The target is DprA-like DNA processing chain A from Actinomycetes, or possibly one domain of it. Its binding site is a helical surface of aliphatic and aromatic side chains, bordered by a strand and by loops bearing charged residues.

Target sequence: MSKRILVTGSRDWSNWELLHLALYAQTKHFEDAIIVHGCAPGADTIARRYAGGRVGVTAEGHPAEWDKPCGTGCYHRPRFKNGKPYCPLQGHFRNQLMVDLGADLCLAFPLGESRGTRDCMKRAERAGIRVINYGDD

Starting minibinder, 63 residues: QELKEILDIVNFYIDFLEDSSITSPKSALKIFIKVLKQQEGFSPPSRELAKKLFLELFKKRRR

Folding the sequences together gives this model.
């Protein structure tokens, strides 16, 4: 059975050495691992690159649907980008989707407040997924 | 066994550091310590051994 590792982190995360070493340390004992990420810049991209360079490791990307209009759970004012409506909460919905799909472990790489990352961490914790925080707190 | 685990992690890290801009042993060790602290099953003496092994191997690489 493949080990599922949820990666969440800052769009500004640049310390690829820490992220790659952490992924190696948590996956080295398994023949197969799946790196689940949100397709964002920074930590997500670095995690995807790790998978591309390791036999037995694959990436499962879940991009936020930024162009999708609000659903029933939205509570913000209408927002527009280039004349089109969009929902600024799509990142939160994507984070919940990734958590609902399940993971054996969550590795987190926050910088400062990093609200999107900490949102994903909180959702993972609520679902009973162990979260390891590699950020500076 | 803890020694094999330590060597696996150290060797992997040293291998990819060829592509890294990190040249300071202190900076490289800081990253290694962060990862090592999160590894289950390592005793405090094993963690100290891992640090010493990493520093020795990293410095040999830079000679």
């Amino acid at each position: 059975m493949s080990k599922r590792i949820l990666v969440t982190g800052s769009r500004d995360w640049s310390n690829w050495e820490l992220l790659h070493l952490a992924l190696y340390a948590q996956t080295k004992h398994f023949e197969d691992a799946i790196i689940v990420h949100g397709c964002a810049p920074g930590a997500d991209t670095i995690a995807r690159r790790y998978a591309g360079g390791r036999v037995g490791v694959t990436a499962e990307g879940h991009p936020a649907e930024w162009d999708k209009p609000c659903g029933t759970g939205c509570y913000h004012r209408p927002r527009f980008k280039n004349g089109k409506p969009y929902c600024p909460l799509q990142g939160h919905f994507r984070n919940q989707l990734m958590v609902d799909l399940g993971a054996d472990l969550c590795l987190a790489f926050p910088l400062g407040e990093s609200r999107g990352t900490r949102d994903c961490m909180k959702r993972a914790e609520r679902a009973g997924i162990r979260v390891i925080n590699y950020g500076d707190d | 066994q803890e020694l094999k685990e330590i060597l696996d992690i150290v060797n992997f890290y040293i291998d990819f550091l060829e592509d890294s801009s990190i040249t300071s042993p202190k900076s490289a060790l800081k990253i290694f310590i962060k990862v090592l602290k999160q590894q289950e099953g390592f005793s405090p003496p094993s963690r100290e051994l891992a640090k010493k092994l990493f520093l020795e191997l990293f410095k040999k690489r830079r000679r």

The binder's first helix runs along target residues Trp16 to His29, while its second meets target Leu18, Leu21, Ile132 and Tyr134. All structures and effects on binding are computed predictions, not measurements. Each trial makes substitutions in the template, the best binder so far, which is retained unless a replacement is stated.

## Trial 1: L17E/K34E

Binder Leu17 grazes target Glu17, while binder Lys34 contacts target Leu18, the Tyr134 backbone and, through a salt bridge, Asp136. Should L17E/K34E be made, predicted recognition deteriorates sharply. No reliable complex emerges. Both new carboxylates may be repelled by acidic target residues, but their effects cannot be separated.

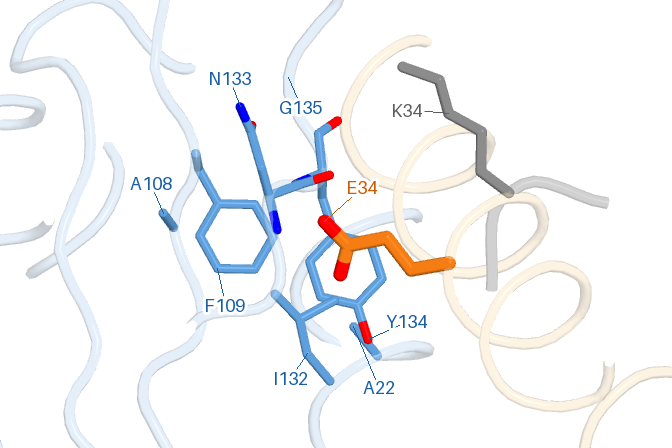
K34E overlaid on the template's pose near target Ile132 and Tyr134, with the old side chain gray, the new one orange and target residues blue. Throughout, dashed lines are the polar contacts of just the one model drawn; the description keeps to bonds found in a majority of the models.

## Trial 2: E5Q

Binder Glu5 forms a salt bridge with target Lys28, and both touches and hydrogen-bonds to target His29. If E5Q goes ahead, the template is predicted to be much the better binder. The variant cannot be placed confidently. Glutamine has a similar size but no charge, suggesting that the salt bridge matters.

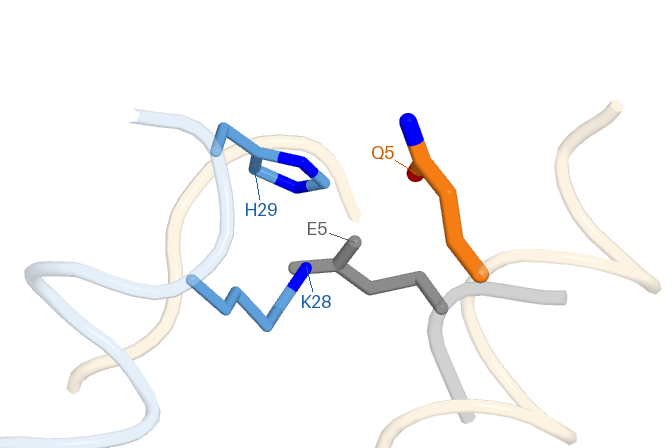
E5Q beside target Lys28 and His29.

## Trial 3: E5R

E5R reverses the charge facing target Lys28 and His29. With the template as baseline, it greatly lowers predicted affinity. The binding mode is uncertain, plausibly because arginine repels the lysine that glutamate attracts.

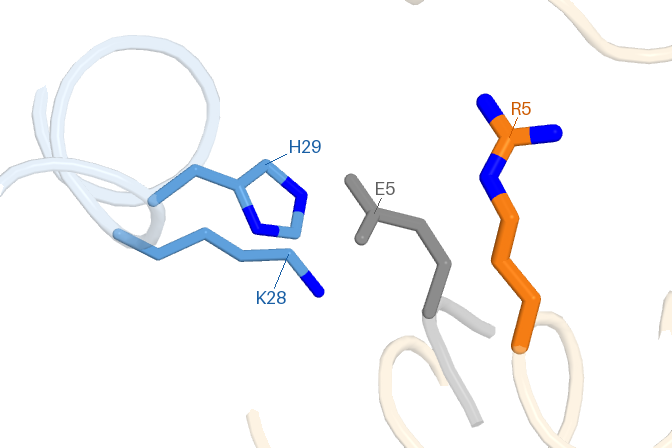
E5R beside target Lys28 and His29.

## Trial 4: F12L

Binder Phe12 rests against target Leu21, Tyr24 and Arg54. For F12L, predicted binding is far lower, and no dependable arrangement is found. Leucine is hydrophobic too, but probably cannot span the surface that the ring covers.

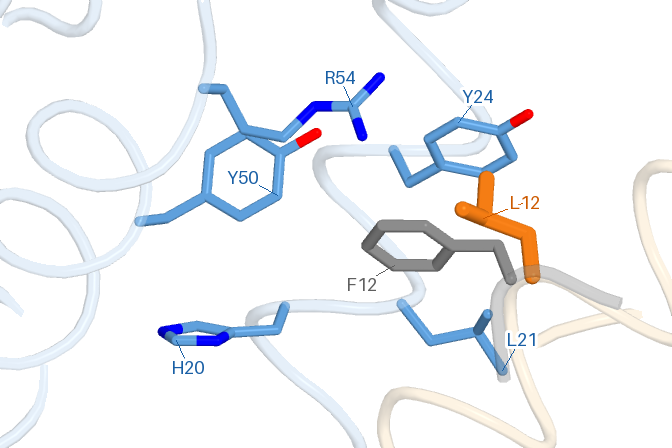
F12L overlaid on the template's pose, with target Leu21, Tyr24 and Arg54.

## Trial 5: E5D/K34R

Binder Glu5 and Lys34 pair with target Lys28 and Asp136, respectively. With E5D/K34R included, the binder is expected to track the template closely. Both salt bridges and the hydrogen bonds persist. Packing against target His29 is lost, while binder Asp8 and Ile9 reach target Tyr24. Conserving both charges probably explains the tolerance, and the template is retained.

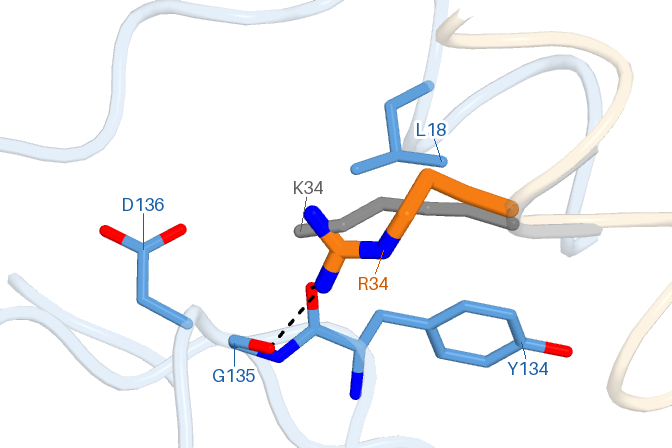
K34R with target Leu18, Tyr134 and Asp136.

## Trial 6: F32D/E40H

Binder Phe32 only brushes target Leu21, and binder Glu40 forms a salt bridge with target Arg130. F32D/E40H leaves the predicted hold much looser, with no well-defined complex. Aspartate may disturb the binder's own hydrophobic packing, and histidine may forfeit the ion pair; either could be responsible.

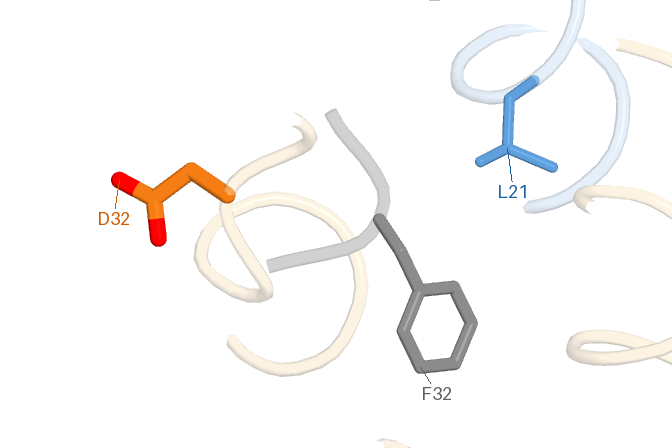
F32D overlaid on the template's pose near target Leu21.

## Trial 7: E5D/Q38F

Binder Glu5 engages target Lys28 and His29, and binder Gln38 lies on target Ile132 and Tyr134. Should E5D/Q38F be made, predicted recognition improves, and this variant becomes the template.

Binder Asp5 keeps the salt bridge and hydrogen bond, and Phe38 keeps the glutamine's partners. Binder Asp8 and Ile9 gain contact with target Tyr24, while binder Gln39 loses its hydrogen bond to target Gln26. A phenyl ring plausibly suits the nonpolar isoleucine and tyrosine surfaces better than an amide, although neither substitution is tested alone.

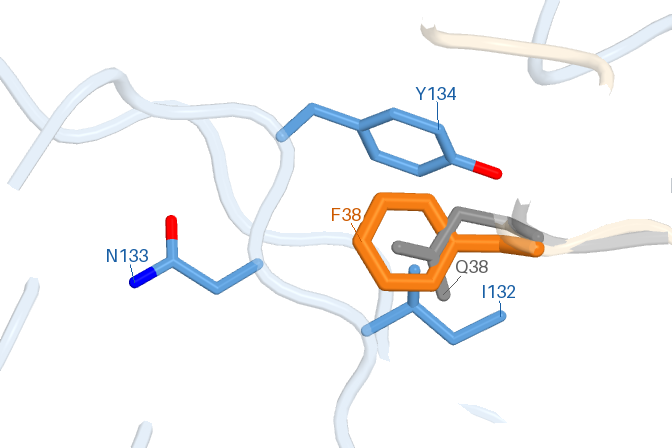
Q38F against target Ile132 and Tyr134.

## Trial 8: D5H/Q39Y

Binder Asp5 interacts with target Lys28 and His29, while binder Gln39 touches target Ala25 and hydrogen-bonds to its backbone. If D5H/Q39Y goes ahead, the template is expected to bind far better. The variant's position is unresolved. Losing the acid echoes the earlier position 5 results, though the bulky tyrosine may also contribute.

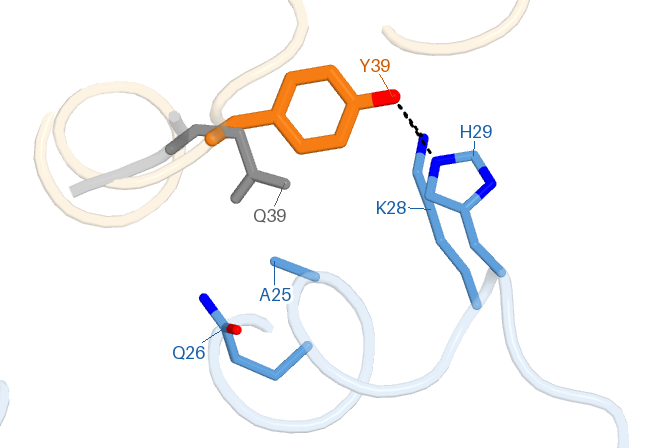
Q39Y near target Ala25, Gln26, Lys28 and His29.

## Trial 9: F16V

Binder Phe16 contacts target Trp16, Glu17 and Leu21. Relative to the template, F16V raises predicted affinity and is carried forward. Valine retains target Trp16 and Glu17 but not Leu21. Binder Phe12 gains target His20, and binder Gln39 stops packing against target Ala25. The smaller side chain may let the phenylalanine one turn away settle more fully onto the target.

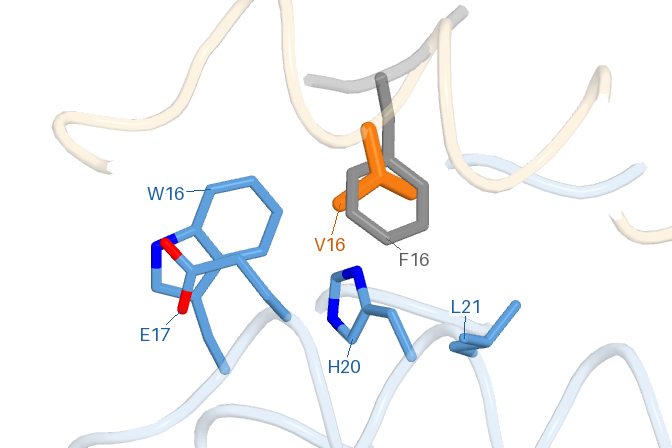
F16V with target Trp16, Glu17, His20 and Leu21.

## Trial 10: I31L/F38W

Binder Ile31 sits against target Glu17 and Leu18, and binder Phe38 against target Ile132 and Tyr134. For I31L/F38W, predicted binding is lower. Leucine exchanges target Glu17 for Asn15, tryptophan keeps the same partners, and binder Lys34 loses its packing with target Tyr134. Either change of shape could impair the fit of the second helix.

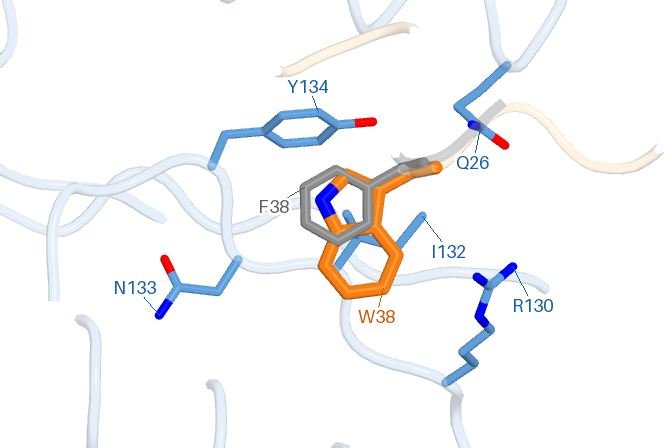
F38W near target Arg130, Ile132 and Tyr134.

## Trial 11: D8E

Binder Asp8 touches target Tyr24 and Lys28, forming a salt bridge with the latter. As long as D8E is included, predicted binding stays close to the template's, so it is not carried forward. The contact with target Tyr24 disappears, as does the hydrogen bond from binder Asp5 to target His29. The salt bridge survives, which may be what matters most here.

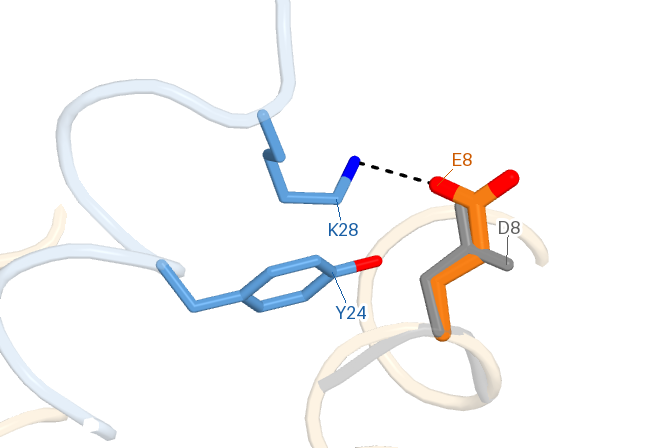
D8E beside target Tyr24 and Lys28.

## Trial 12: F12V/I31S

Binder Phe12 now spans target His20, Leu21, Tyr24, Tyr50 and Arg54, and binder Ile31 meets target Glu17 and Leu18. F12V/I31S leaves the modelled hold far looser.

Valine reaches only target Tyr24, while serine keeps target Leu18 and hydrogen-bonds to target Asn15. Binder Phe32 gains target Leu21, and binder Gln39 loses its bond to the target backbone. Lost aromatic coverage would agree with F12L, but the serine may share responsibility.

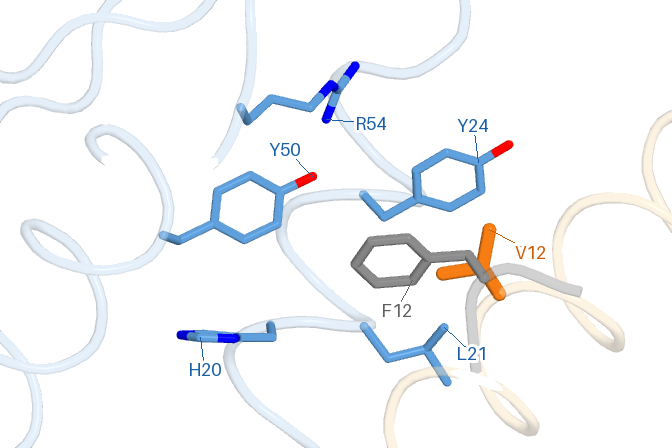
F12V among target His20, Leu21, Tyr24, Tyr50 and Arg54.

## Trial 13: Y13H

Binder Tyr13 leans on target Leu21. Should Y13H be made, predicted recognition deteriorates. Histidine keeps that contact and binder Gln39 regains packing with target Ala25, so the contacts do not explain the decline. A smaller, more polar ring may cover the leucine less well.

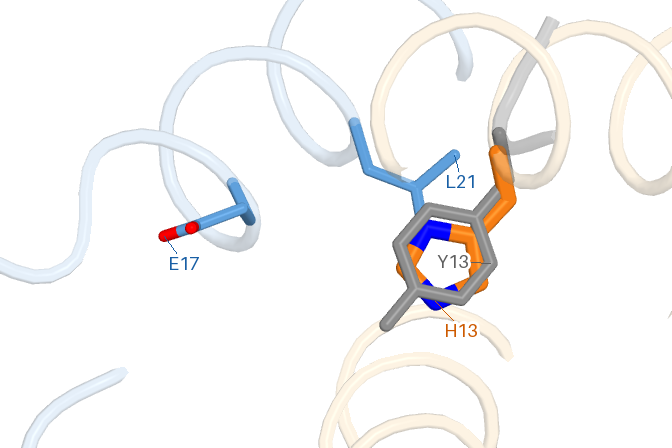
Y13H beside target Glu17 and Leu21.

## Trial 14: Y13W/Q39K

Binder Tyr13 touches target Leu21, and binder Gln39 hydrogen-bonds to the backbone of target Ala25. If Y13W/Q39K goes ahead, the template remains by far the stronger predicted binder. No credible docking is obtained. The indole may be too large, or the lysine may be repelled by nearby target Lys28.

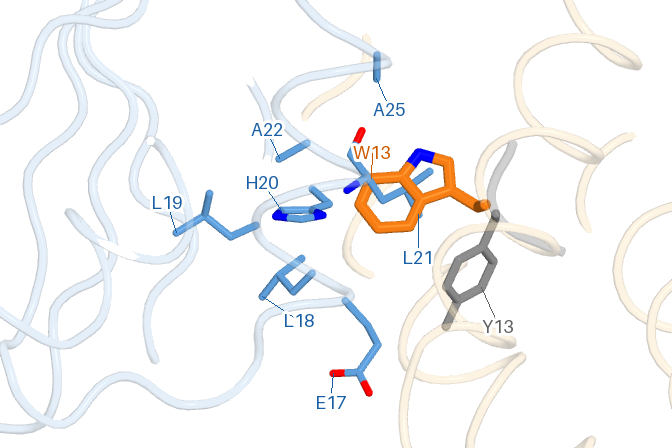
Y13W overlaid on the template's pose near target Glu17, Leu18 and Leu21.

## Trial 15: S21R/Q39Y

Binder loop residues Ser21 and Gln39 respectively skim target Glu17 and bond to the backbone of target Ala25. Against the template baseline, S21R/Q39Y greatly lowers predicted affinity. With no trustworthy geometry, the cause is unclear. Both variants containing Q39Y fare poorly, but neither isolates it.

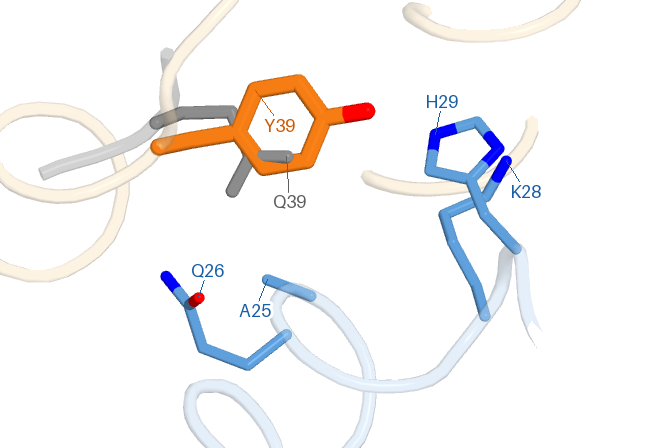
Q39Y overlaid on the template's pose near target Ala25, Gln26 and Lys28.

## Trial 16: I9V

Binder Ile9 lies against target Tyr24 and Lys28. For I9V, computed binding is much lower. Valine keeps only target Lys28; binder Asp8 also loses target Tyr24, and binder Phe12 loses target His20. Removing a single carbon appears to loosen packing along the first helix.

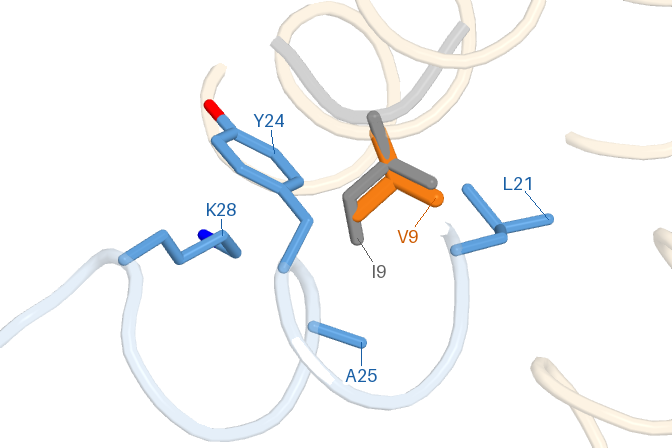
I9V with target Leu21, Tyr24, Ala25 and Lys28.

## Trial 17: Y13Q

Y13Q replaces the binder ring resting on target Leu21 with a flexible amide. With it included, the binder is predicted to underperform the template by a wide margin. Glutamine still touches the leucine and binder Gln39 gains contacts with target Ala25 and Gln26, but binder Ile9 loses target Tyr24. A ring here may help support the neighboring packing.

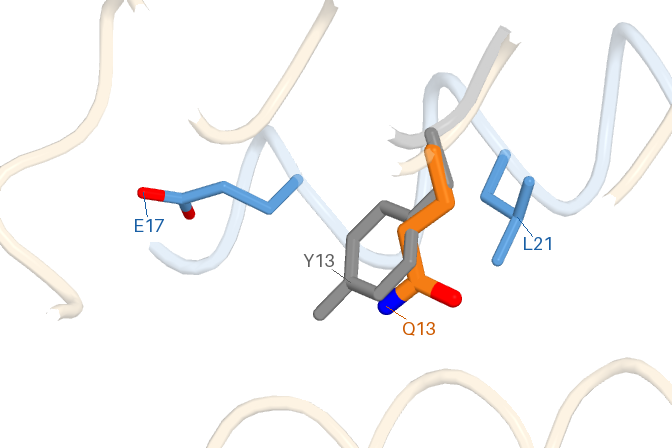
Y13Q beside target Glu17 and Leu21.

## Trial 18: I9W/Q39I

Binder Ile9 contacts target Tyr24 and Lys28, and binder Gln39 bonds to the backbone of target Ala25. I9W/Q39I leaves the expected hold far weaker, without a convincing bound structure. Tryptophan may crowd the interface, and an isoleucine side chain cannot make the hydrogen bond; their separate costs are unknown.

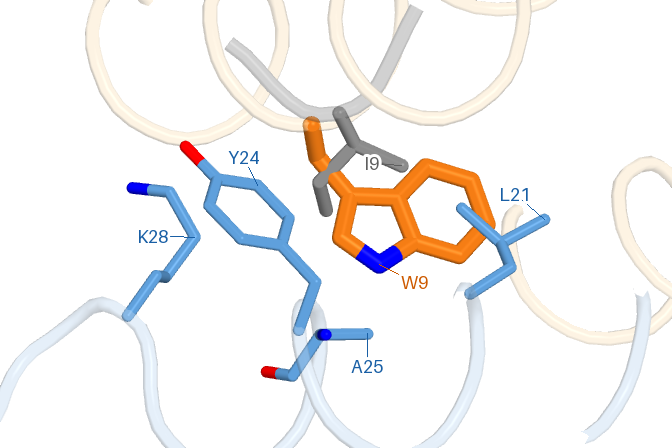
I9W overlaid on the template's pose near target Tyr24 and Lys28.

## Trial 19: Y13F

Y13F removes the hydroxyl from the binder ring that covers target Leu21. Should it be made, predicted recognition continues essentially unaltered, and the template stays. Phenylalanine keeps the contact, and binder Gln39 regains packing with target Ala25. Together with Y13H and Y13Q, this suggests that the six-membered ring matters and the hydroxyl is dispensable.

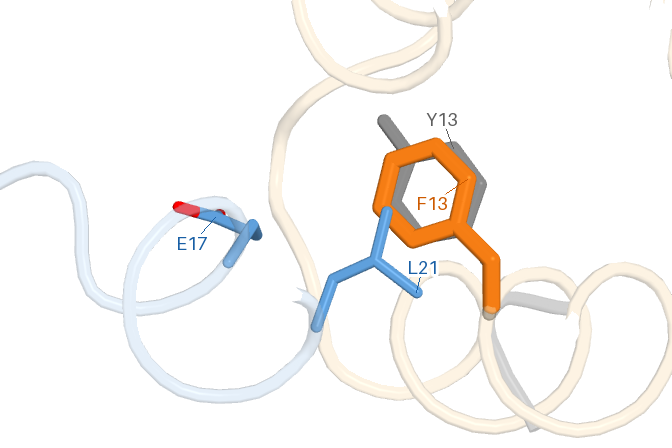
Y13F beside target Glu17 and Leu21.

## Final design and target preferences

The best design carries E5D/F16V/Q38F. Its interface is modelled confidently, and it is predicted to bind far better than the starting design.

Final sequence: QELKDILDIVNFYIDVLEDSSITSPKSALKIFIKVLKFQEGFSPPSRELAKKLFLELFKKRRR

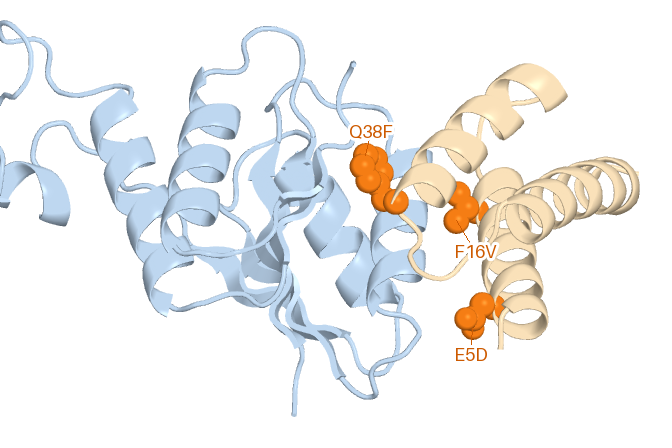
The final complex, with the target pale blue, the binder pale orange and the E5D/F16V/Q38F side chains as orange spheres.

The predictions favor a closely fitted hydrophobic face around target Leu21 and Tyr24. On the binder's first helix, this means isoleucine at 9, phenylalanine at 12, tyrosine or phenylalanine at 13, and valine in preference to phenylalanine at 16. On the second, binder Ile31 and Val35 continue the face and Phe38 covers target Ile132 and Tyr134, although 31 and 38 are varied only in pairs and 35 not at all.

At the rim, the predictions favor acidic side chains at binder positions 5 and 8, facing target Lys28, with either length tolerated. Paired substitutions give weaker support for keeping a basic residue at binder position 34, glutamine at 39 for the backbone of target Ala25, and glutamate at 40 for target Arg130. In the binder, the predictions argue against removing or reversing the charge at 5, shrinking 9 or 12, and placing histidine or glutamine at 13. Every variant that introduces tryptophan also fares worse, though always alongside another substitution.